Designing an antibody against ribosomal protein uS15c

A lysine on a loop between two helices meets both chains of the starting antibody, lying against a heavy-chain tyrosine and pairing with a light-chain aspartate. It belongs to the target, small ribosomal subunit protein uS15c from flowering plants (Mesangiospermae). All structures and binding effects here are computed, not measured.

Target sequence: MQYFHPDNMSSAEKMKIELAKVREEFKMSESDCGSARVQVAQLTTKIKHLSSVLHKKDKHSRKGLIAMVQRRKKLLKYMRRTDWDSYCLSLSKLGLRDNPDYKF

Starting antibody Fv: VH: EVQLVQSGAEVKKPGESLKISCKGSGYTFTDYDIGWVRQMPGKGLEWMGYIMTDIGVPTYSEKFKVQVTISADKSISTAYLQWSSLKASDTAMYYCARGGSDDEGDDGTTPLYWGQGTLVTVSS VL: DIVMTQTPLSLSVTPGQPASISCRSSQSLLDSRGNNYLHWYLQKPGQSPQLLIYKASNRYSGVPDRFSGSGSGTDFTLKISRVEAEDVGVYYCSQSTSRLDTFGQGTKVEIK

A model of the two together, with the target as the first chain:
Amino acid sequence: MQYFHPDNMSSAEKMKIELAKVREEFKMSESDCGSARVQVAQLTTKIKHLSSVLHKKDKHSRKGLIAMVQRRKKLLKYMRRTDWDSYCLSLSKLGLRDNPDYKF
Amino acid sequence: EVQLVQSGAEVKKPGESLKISCKGSGYTFTDYDIGWVRQMPGKGLEWMGYIMTDIGVPTYSEKFKVQVTISADKSISTAYLQWSSLKASDTAMYYCARGGSDDEGDDGTTPLYWGQGTLVTVSS
Amino acid sequence: DIVMTQTPLSLSVTPGQPASISCRSSQSLLDSRGNNYLHWYLQKPGQSPQLLIYKASNRYSGVPDRFSGSGSGTDFTLKISRVEAEDVGVYYCSQSTSRLDTFGQGTKVEIK
């Protein structure tokens, strides 16, 4: 009998595993825990999950989704200005598009 | 007066791409989600998905998740439905729809205002 | 997905006579507040759908009082007390209880 099986894991536990996978893919070095590129990738993972389960009548969860999208937008604007290579990599790997609003 | 005006009828061949539009007027576009509904010839209504127009985040029914892309350009109050590679089975009428205000129906999310429809015909 | 089943699928009615359309859902549409998220639409020939009844029994603004909705949970009914020529078309029930809406198959109403 298994006490820890993927089918028995909570949604929060599954999200932790996915975020760790995304950090490993997007880190710039072994010590990178919070670079803009890692944060954008983790936010994109959370945004994708929340949007896939959000009930359109759930106004509280909708506010959280909006906040994450706005936070990701700020980080993308920052990367576009300061680290073009990470910006382009993030767009390519995450399936995001360049947005005129990301330039000043 | 709330209006949703859709782009005109399309005749396409299998494998071609297509993007159809739905322009909202008479209201603040970013205050309301826009949904898309398919009606195959002689068939009923099928909900495809909707988009949160304020943040550009779509939600899809599982049936349509990989078949279409829903997007919006809030600067011109327009929502889009697009295919990268059309199939003959995509032949249908496509409607965009918007919910009512908070007290005008279900809770403002049930379709109340509908576009006139865009007929898409995909044939050899 | 919540499956919505309409009966009958076709209805031929003498003008002035009543008509009744049934809609069953695979799951309850009743929320904890007592609302049934079941709606009725009419699609007249060559037109977009239009809302008739929302939340099982509420007539939308401008809808004639000959239309009424009833039911709760999984079983719902749309009634037309006296069918008129302008009532011809396809009637759909829909639910907005689940994350994404679903529609019934439609009931075609014709005048004979």

Numbering runs sequentially along each chain. The lysine is target K56, in the loop from L54 to K57. The target helix before it supplies S51, S52 and V53, and the one after it presents basic K59, R62 and K63 beside hydrophobic L65, I66 and V69. Each design is made from the reference, the best design so far, which is initially the starting antibody.

Design 1. How does heavy-chain D107Y+T109W with light-chain Y37S bind compared with the reference? Prediction: It binds more weakly. In the reference, heavy-chain D107 and light-chain Y37 lie against target K57, while heavy-chain T109 touches target K56 and makes a backbone hydrogen bond to it. The variant cannot be placed reliably. Changing so many neighbours of these lysines may spoil the fit, but no single mutation can be blamed.

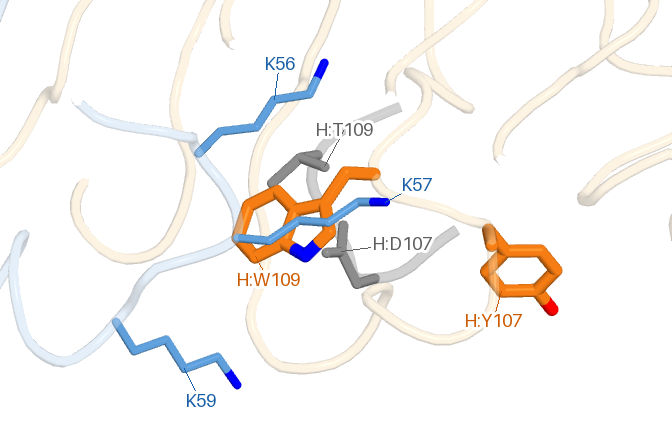
Heavy-chain D107Y+T109W near target K56, K57 and K59, with old side chains gray, new ones orange and target residues blue. In every panel, a dashed line is a polar contact in that particular model; the description keeps to bonds found in a majority of the models.

Design 2. Is heavy-chain D102E with light-chain Y37Q+R99Y an upgrade over the reference? Prediction: No, it is a downgrade. Heavy-chain D102 has no steady contact, but light-chain Y37 meets target K57, and light-chain R99 lies along target S52, V53 and L54, hydrogen bonding to the S52 backbone. The light-chain mutations are therefore the likelier causes, although the new contacts are uncertain.

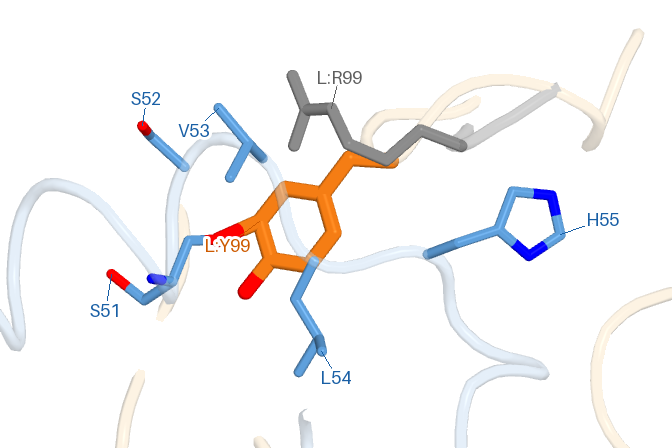
Light-chain R99Y beside target S51 through H55.

Design 3. Is light-chain Y37H likely to harm binding? Prediction: Yes, it is likely harmful. The tyrosine in CDR-L1 offers target K57 a broad aromatic face, a good partner for lysine. Histidine has a smaller ring, but without a dependable pose the contacts do not explain the loss.

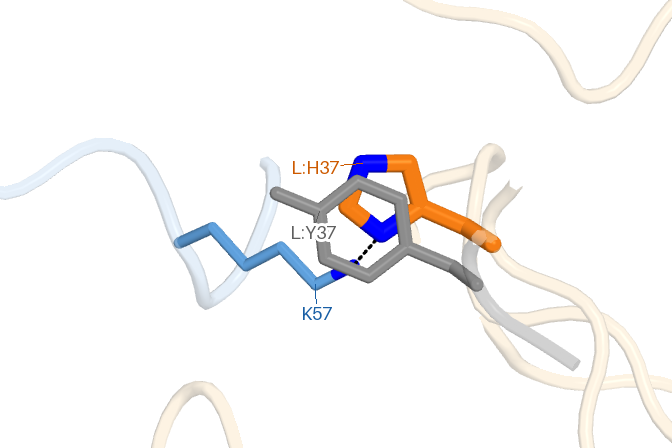
Light-chain Y37H beside target K57.

Design 4. What is the net effect of light-chain S96Y? Prediction: A net loss in binding. This CDR-L3 serine makes a backbone hydrogen bond to target K57. How the variant sits is unresolved, but a bulky ring may not fit where the binder's main chain comes so close to the target.

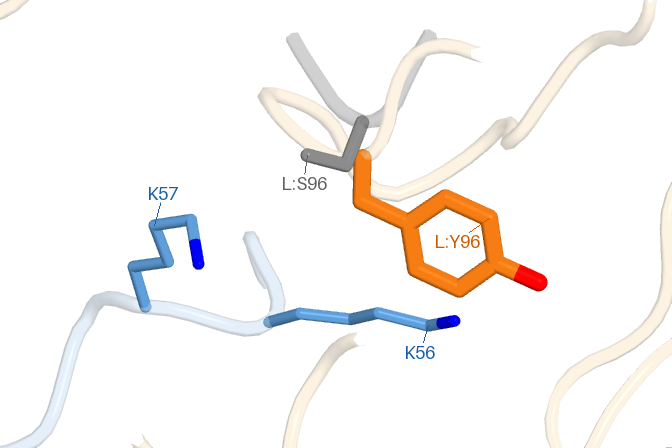
Light-chain S96Y near target K56 and K57.

Design 5. How does heavy-chain T109D bind compared with the reference? Prediction: It binds more weakly. The CDR-H3 threonine rests against target K56, and the variant yields no trustworthy arrangement. An acid looks attractive beside lysine, but aspartate lacks threonine's methyl group and branched shape, which may matter more here than charge.

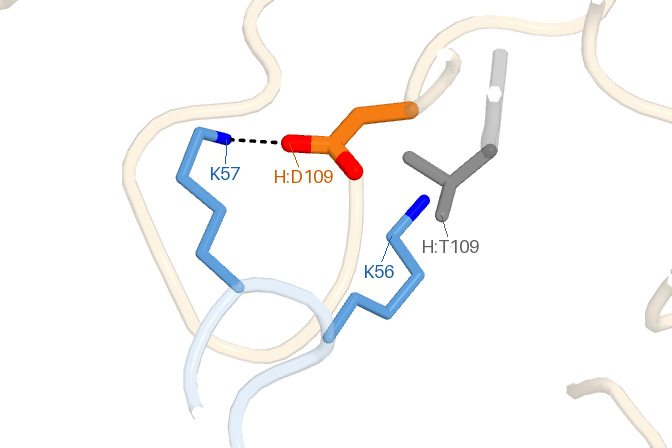
Heavy-chain T109D near target K56 and K57.

Design 6. Is heavy-chain V57W with light-chain S96R+T97I an upgrade? Prediction: No, it is a downgrade. Heavy-chain V57 only grazes target S51, L65 and V69, while light-chain S96 and T97 make backbone hydrogen bonds to target K57 and H55, respectively. The new geometry is uncertain. Added bulk or a positive charge near target K57 could be responsible.

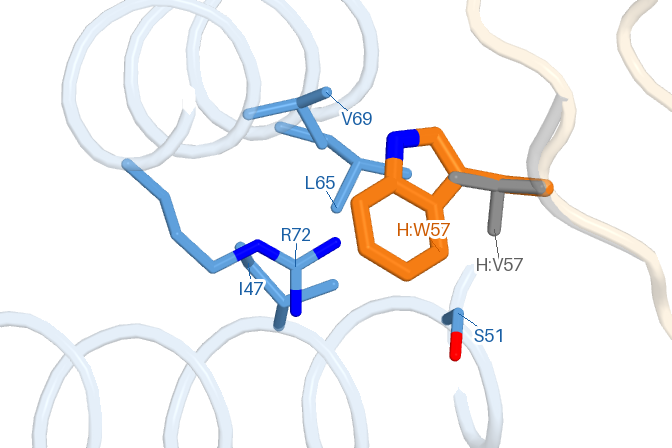
Heavy-chain V57W, laid onto the reference pose, near target I47, S51, L65, V69 and R72.

Design 7. Is heavy-chain T59V with light-chain R33D+S96A likely to harm binding? Prediction: No, it is likely beneficial. Heavy-chain T59V gives up a hydrogen bond to the target S51 backbone. The backbone hydrogen bond at light-chain position 96 moves from target K57 to H55, and heavy-chain T109 shifts its packing from target K56 to K57. Light-chain position 33 has no steady contact either way, though an acid may suit this basic site at a distance. The credit cannot be divided, and all three mutations enter the new reference.

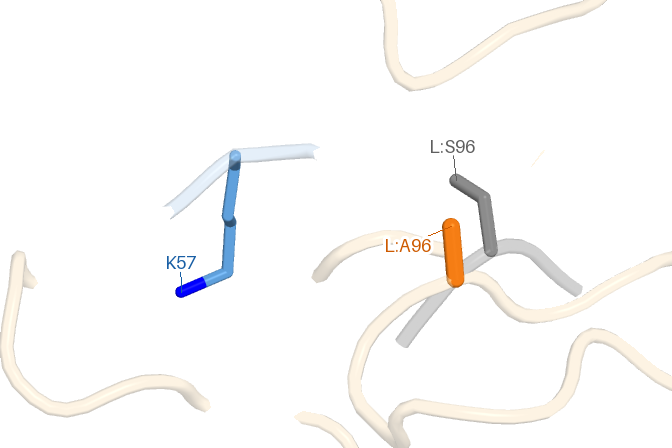
Light-chain S96A beside target K57.

Design 8. What is the net effect of heavy-chain Y50A+V57I with light-chain Y37F? Prediction: A large net loss in binding. Heavy-chain Y50A removes the ring against target K56. The other mutations are conservative, at heavy-chain V57 near target S51 and V69 and at light-chain Y37 against target K57. The missing ring is the leading suspect, but it is not tested alone and no reliable pose emerges.

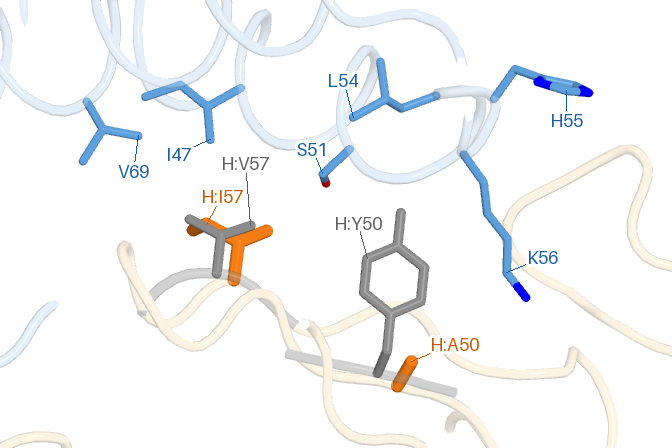
Heavy-chain Y50A+V57I near target S51, L54, H55, K56 and V69.

Design 9. How does light-chain D101R bind compared with the reference? Prediction: It binds far more weakly. This CDR-L3 aspartate forms a salt bridge with target K56. Although the variant's placement is uncertain, reversing the charge presumably turns attraction into repulsion.

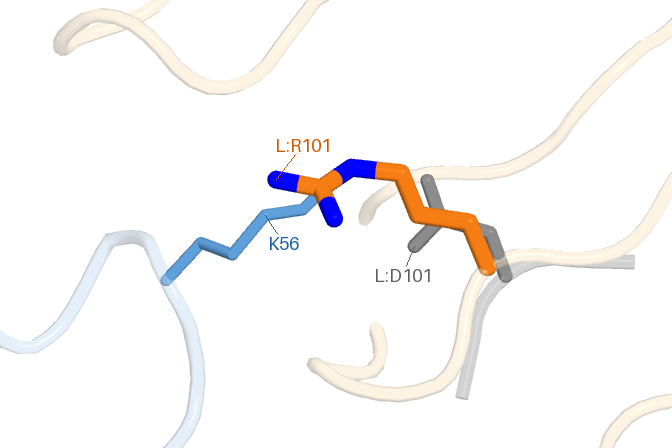
Light-chain D101R, laid onto the reference pose, beside target K56.

Design 10. Is heavy-chain M52E an upgrade? Prediction: No, it is a steep downgrade. The CDR-H2 methionine nestles against target L54, R62 and L65. Glutamate could in principle pair with the arginine, but no convincing pose supports that. Burying a charge beside the leucines probably costs too much.

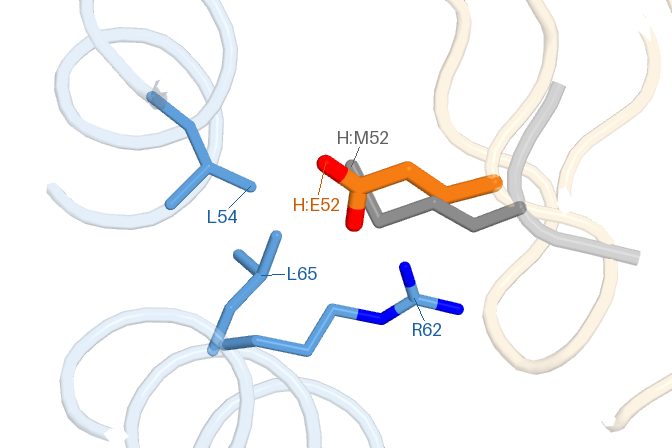
Heavy-chain M52E, laid onto the reference pose, near target L54, R62 and L65.

Design 11. Is heavy-chain P111Y likely to harm binding? Prediction: No, it is likely beneficial. The CDR-H3 proline has no steady contact, whereas tyrosine brushes target K56, and heavy-chain D102 gains a salt bridge with target K59. With so light a direct contact, the benefit may come from letting the binder's loop settle differently. This design becomes the reference.

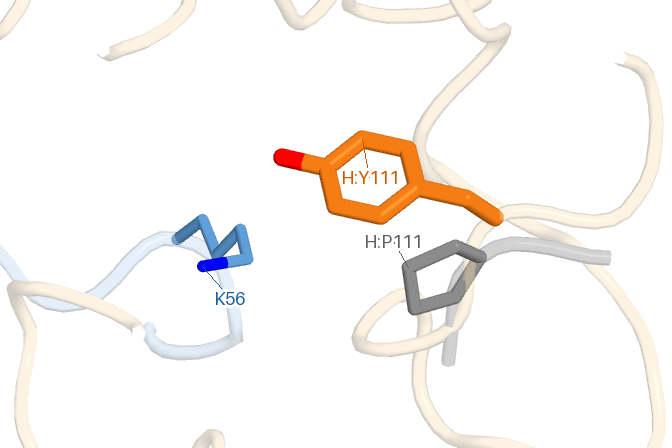
Heavy-chain P111Y near target K56.

Design 12. What is the net effect of light-chain R99G? Prediction: A large net loss in binding. Arginine stretches along target S52 through H55 and hydrogen bonds to the S52 backbone. Glycine only skims the target loop, and light-chain S98 loses its backbone hydrogen bond to target H55. New heavy-chain contacts with target S51 and K57 apparently cannot replace the long side chain.

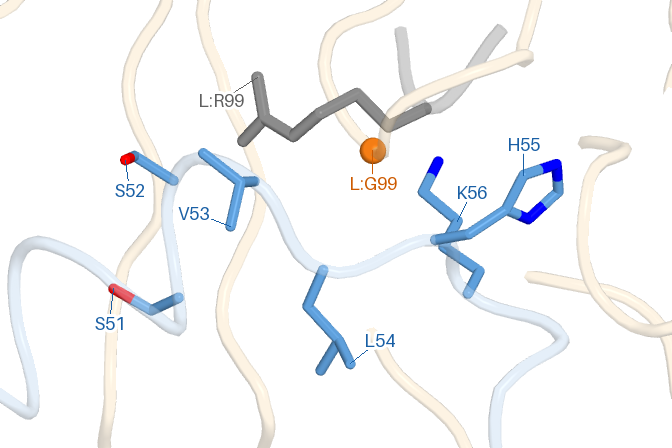
Light-chain R99G beside target S51 through K56.

Design 13. How does heavy-chain D54K bind compared with the reference? Prediction: It binds more tightly. This CDR-H2 position trades a salt bridge with target R62 for contact with target I66, which plausibly suits lysine's long hydrocarbon stem. Heavy-chain D102 switches its salt bridge from target K59 to R62, perhaps covering the loss, and heavy-chain D106 gains a backbone hydrogen bond to target K59. Heavy-chain M52 also exchanges target L54 for I66. The mutation joins the reference.

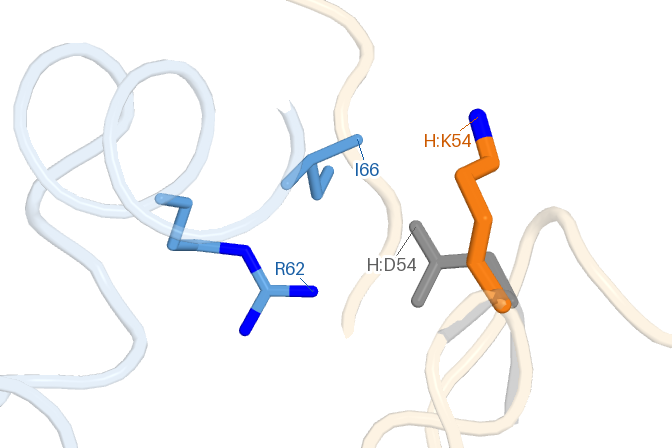
Heavy-chain D54K near target R62 and I66.

Design 14. Is light-chain Y37H an upgrade over this reference? Prediction: No, it is a sideways move. Histidine lies against target K57 just as tyrosine does. The same mutation is unfavourable in design 3, so its cost seems to depend on the surrounding interface. The reference keeps tyrosine.

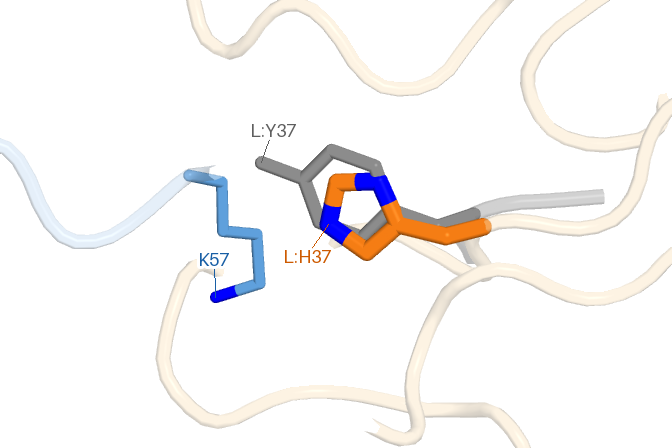
Light-chain Y37H next to target K57.

Design 15. Is heavy-chain Y50F+S101A+D103N likely to harm binding? Prediction: No, it is likely neutral. Phenylalanine preserves the contact with target K56, suggesting that the ring matters more than its hydroxyl. Heavy-chain positions 101 and 103 lose, respectively, a backbone hydrogen bond and a faint contact with target K59, and heavy-chain M52 leaves target L65. Together these changes have little apparent cost, and the reference stands.

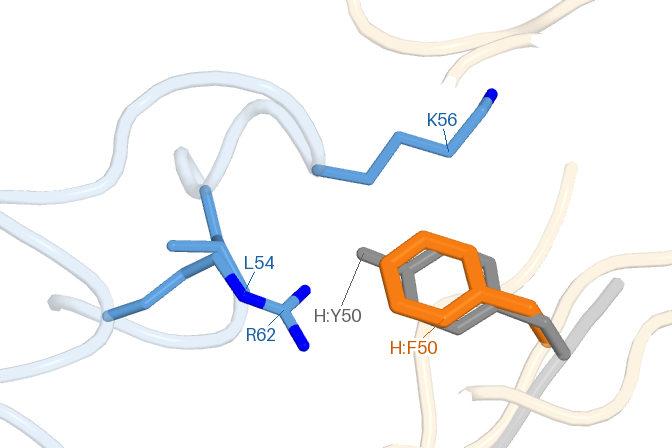
Heavy-chain Y50F near target L54, K56 and R62.

Design 16. What is the net effect of heavy-chain V57A with light-chain T97V+R99T? Prediction: A large net loss in binding. Light-chain R99T keeps contact with target H55 but loses V53, L54 and the hydrogen bond to S52. Heavy-chain V57A drops a glancing contact with target L65. In return, light-chain V97 makes a backbone hydrogen bond to target H55 and light-chain D31 meets target K57. Given design 12, losing the arginine is the likeliest cause.

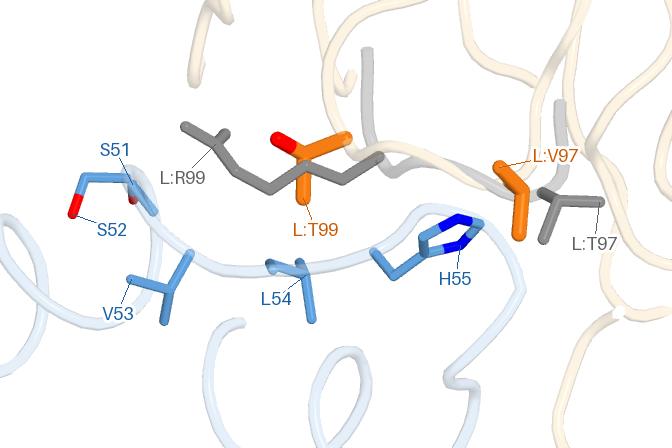
Light-chain T97V+R99T beside target S51 through H55.

Design 17. How does heavy-chain S101L bind compared with the reference? Prediction: It binds about as the reference does. Leucine makes no steady contact, giving up serine's backbone hydrogen bond to target K59, and heavy-chain D102 loses its salt bridge with target R62. A new backbone hydrogen bond from heavy-chain G105 to target K59 may compensate. The mutation is not kept.

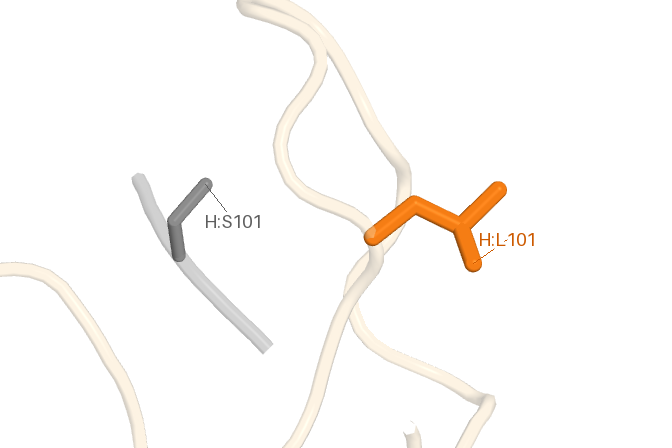
Heavy-chain S101L, with the old binder laid onto the new pose and no target residue close enough to draw.

The best overall is design 13, carrying heavy-chain D54K+T59V+P111Y and light-chain R33D+S96A. It is predicted to bind far better than the start, with moderate confidence in the modelled interface.

Final antibody Fv: VH: EVQLVQSGAEVKKPGESLKISCKGSGYTFTDYDIGWVRQMPGKGLEWMGYIMTKIGVPVYSEKFKVQVTISADKSISTAYLQWSSLKASDTAMYYCARGGSDDEGDDGTTYLYWGQGTLVTVSS VL: DIVMTQTPLSLSVTPGQPASISCRSSQSLLDSDGNNYLHWYLQKPGQSPQLLIYKASNRYSGVPDRFSGSGSGTDFTLKISRVEAEDVGVYYCSQATSRLDTFGQGTKVEIK

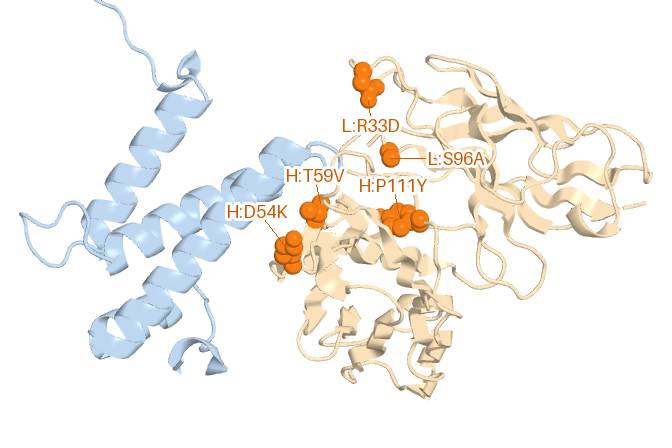
The whole final complex, with the target pale blue, the binder pale orange and side chains that differ from the start as orange spheres.

Around the target loop, the predictions favour an acid at light-chain 101 and an aromatic ring at heavy-chain 50, both meeting target K56, and arginine at light-chain 99 reaching along target S52 through H55. Target K57 is held by heavy-chain T109, acidic light-chain D31 and a ring at light-chain 37, where tyrosine is the safer choice.

Along the following helix, they favour hydrocarbon from heavy-chain M52, K54 and I55 against the patch of target L65, I66 and V69. Acidic heavy-chain D33 and D102 pair with target R62, and heavy-chain E104 with target K63, although none of these acids is mutated alone. Tyrosine is preferred to proline at heavy-chain 111, while heavy-chain 101 tolerates change.

The predictions argue against shortening light-chain R99, reversing the charge of light-chain D101, putting bulk at light-chain 96, or placing an acid at heavy-chain 52 or 109. Even on this basic target, negative charge appears useful only where it does not displace close nonpolar contact.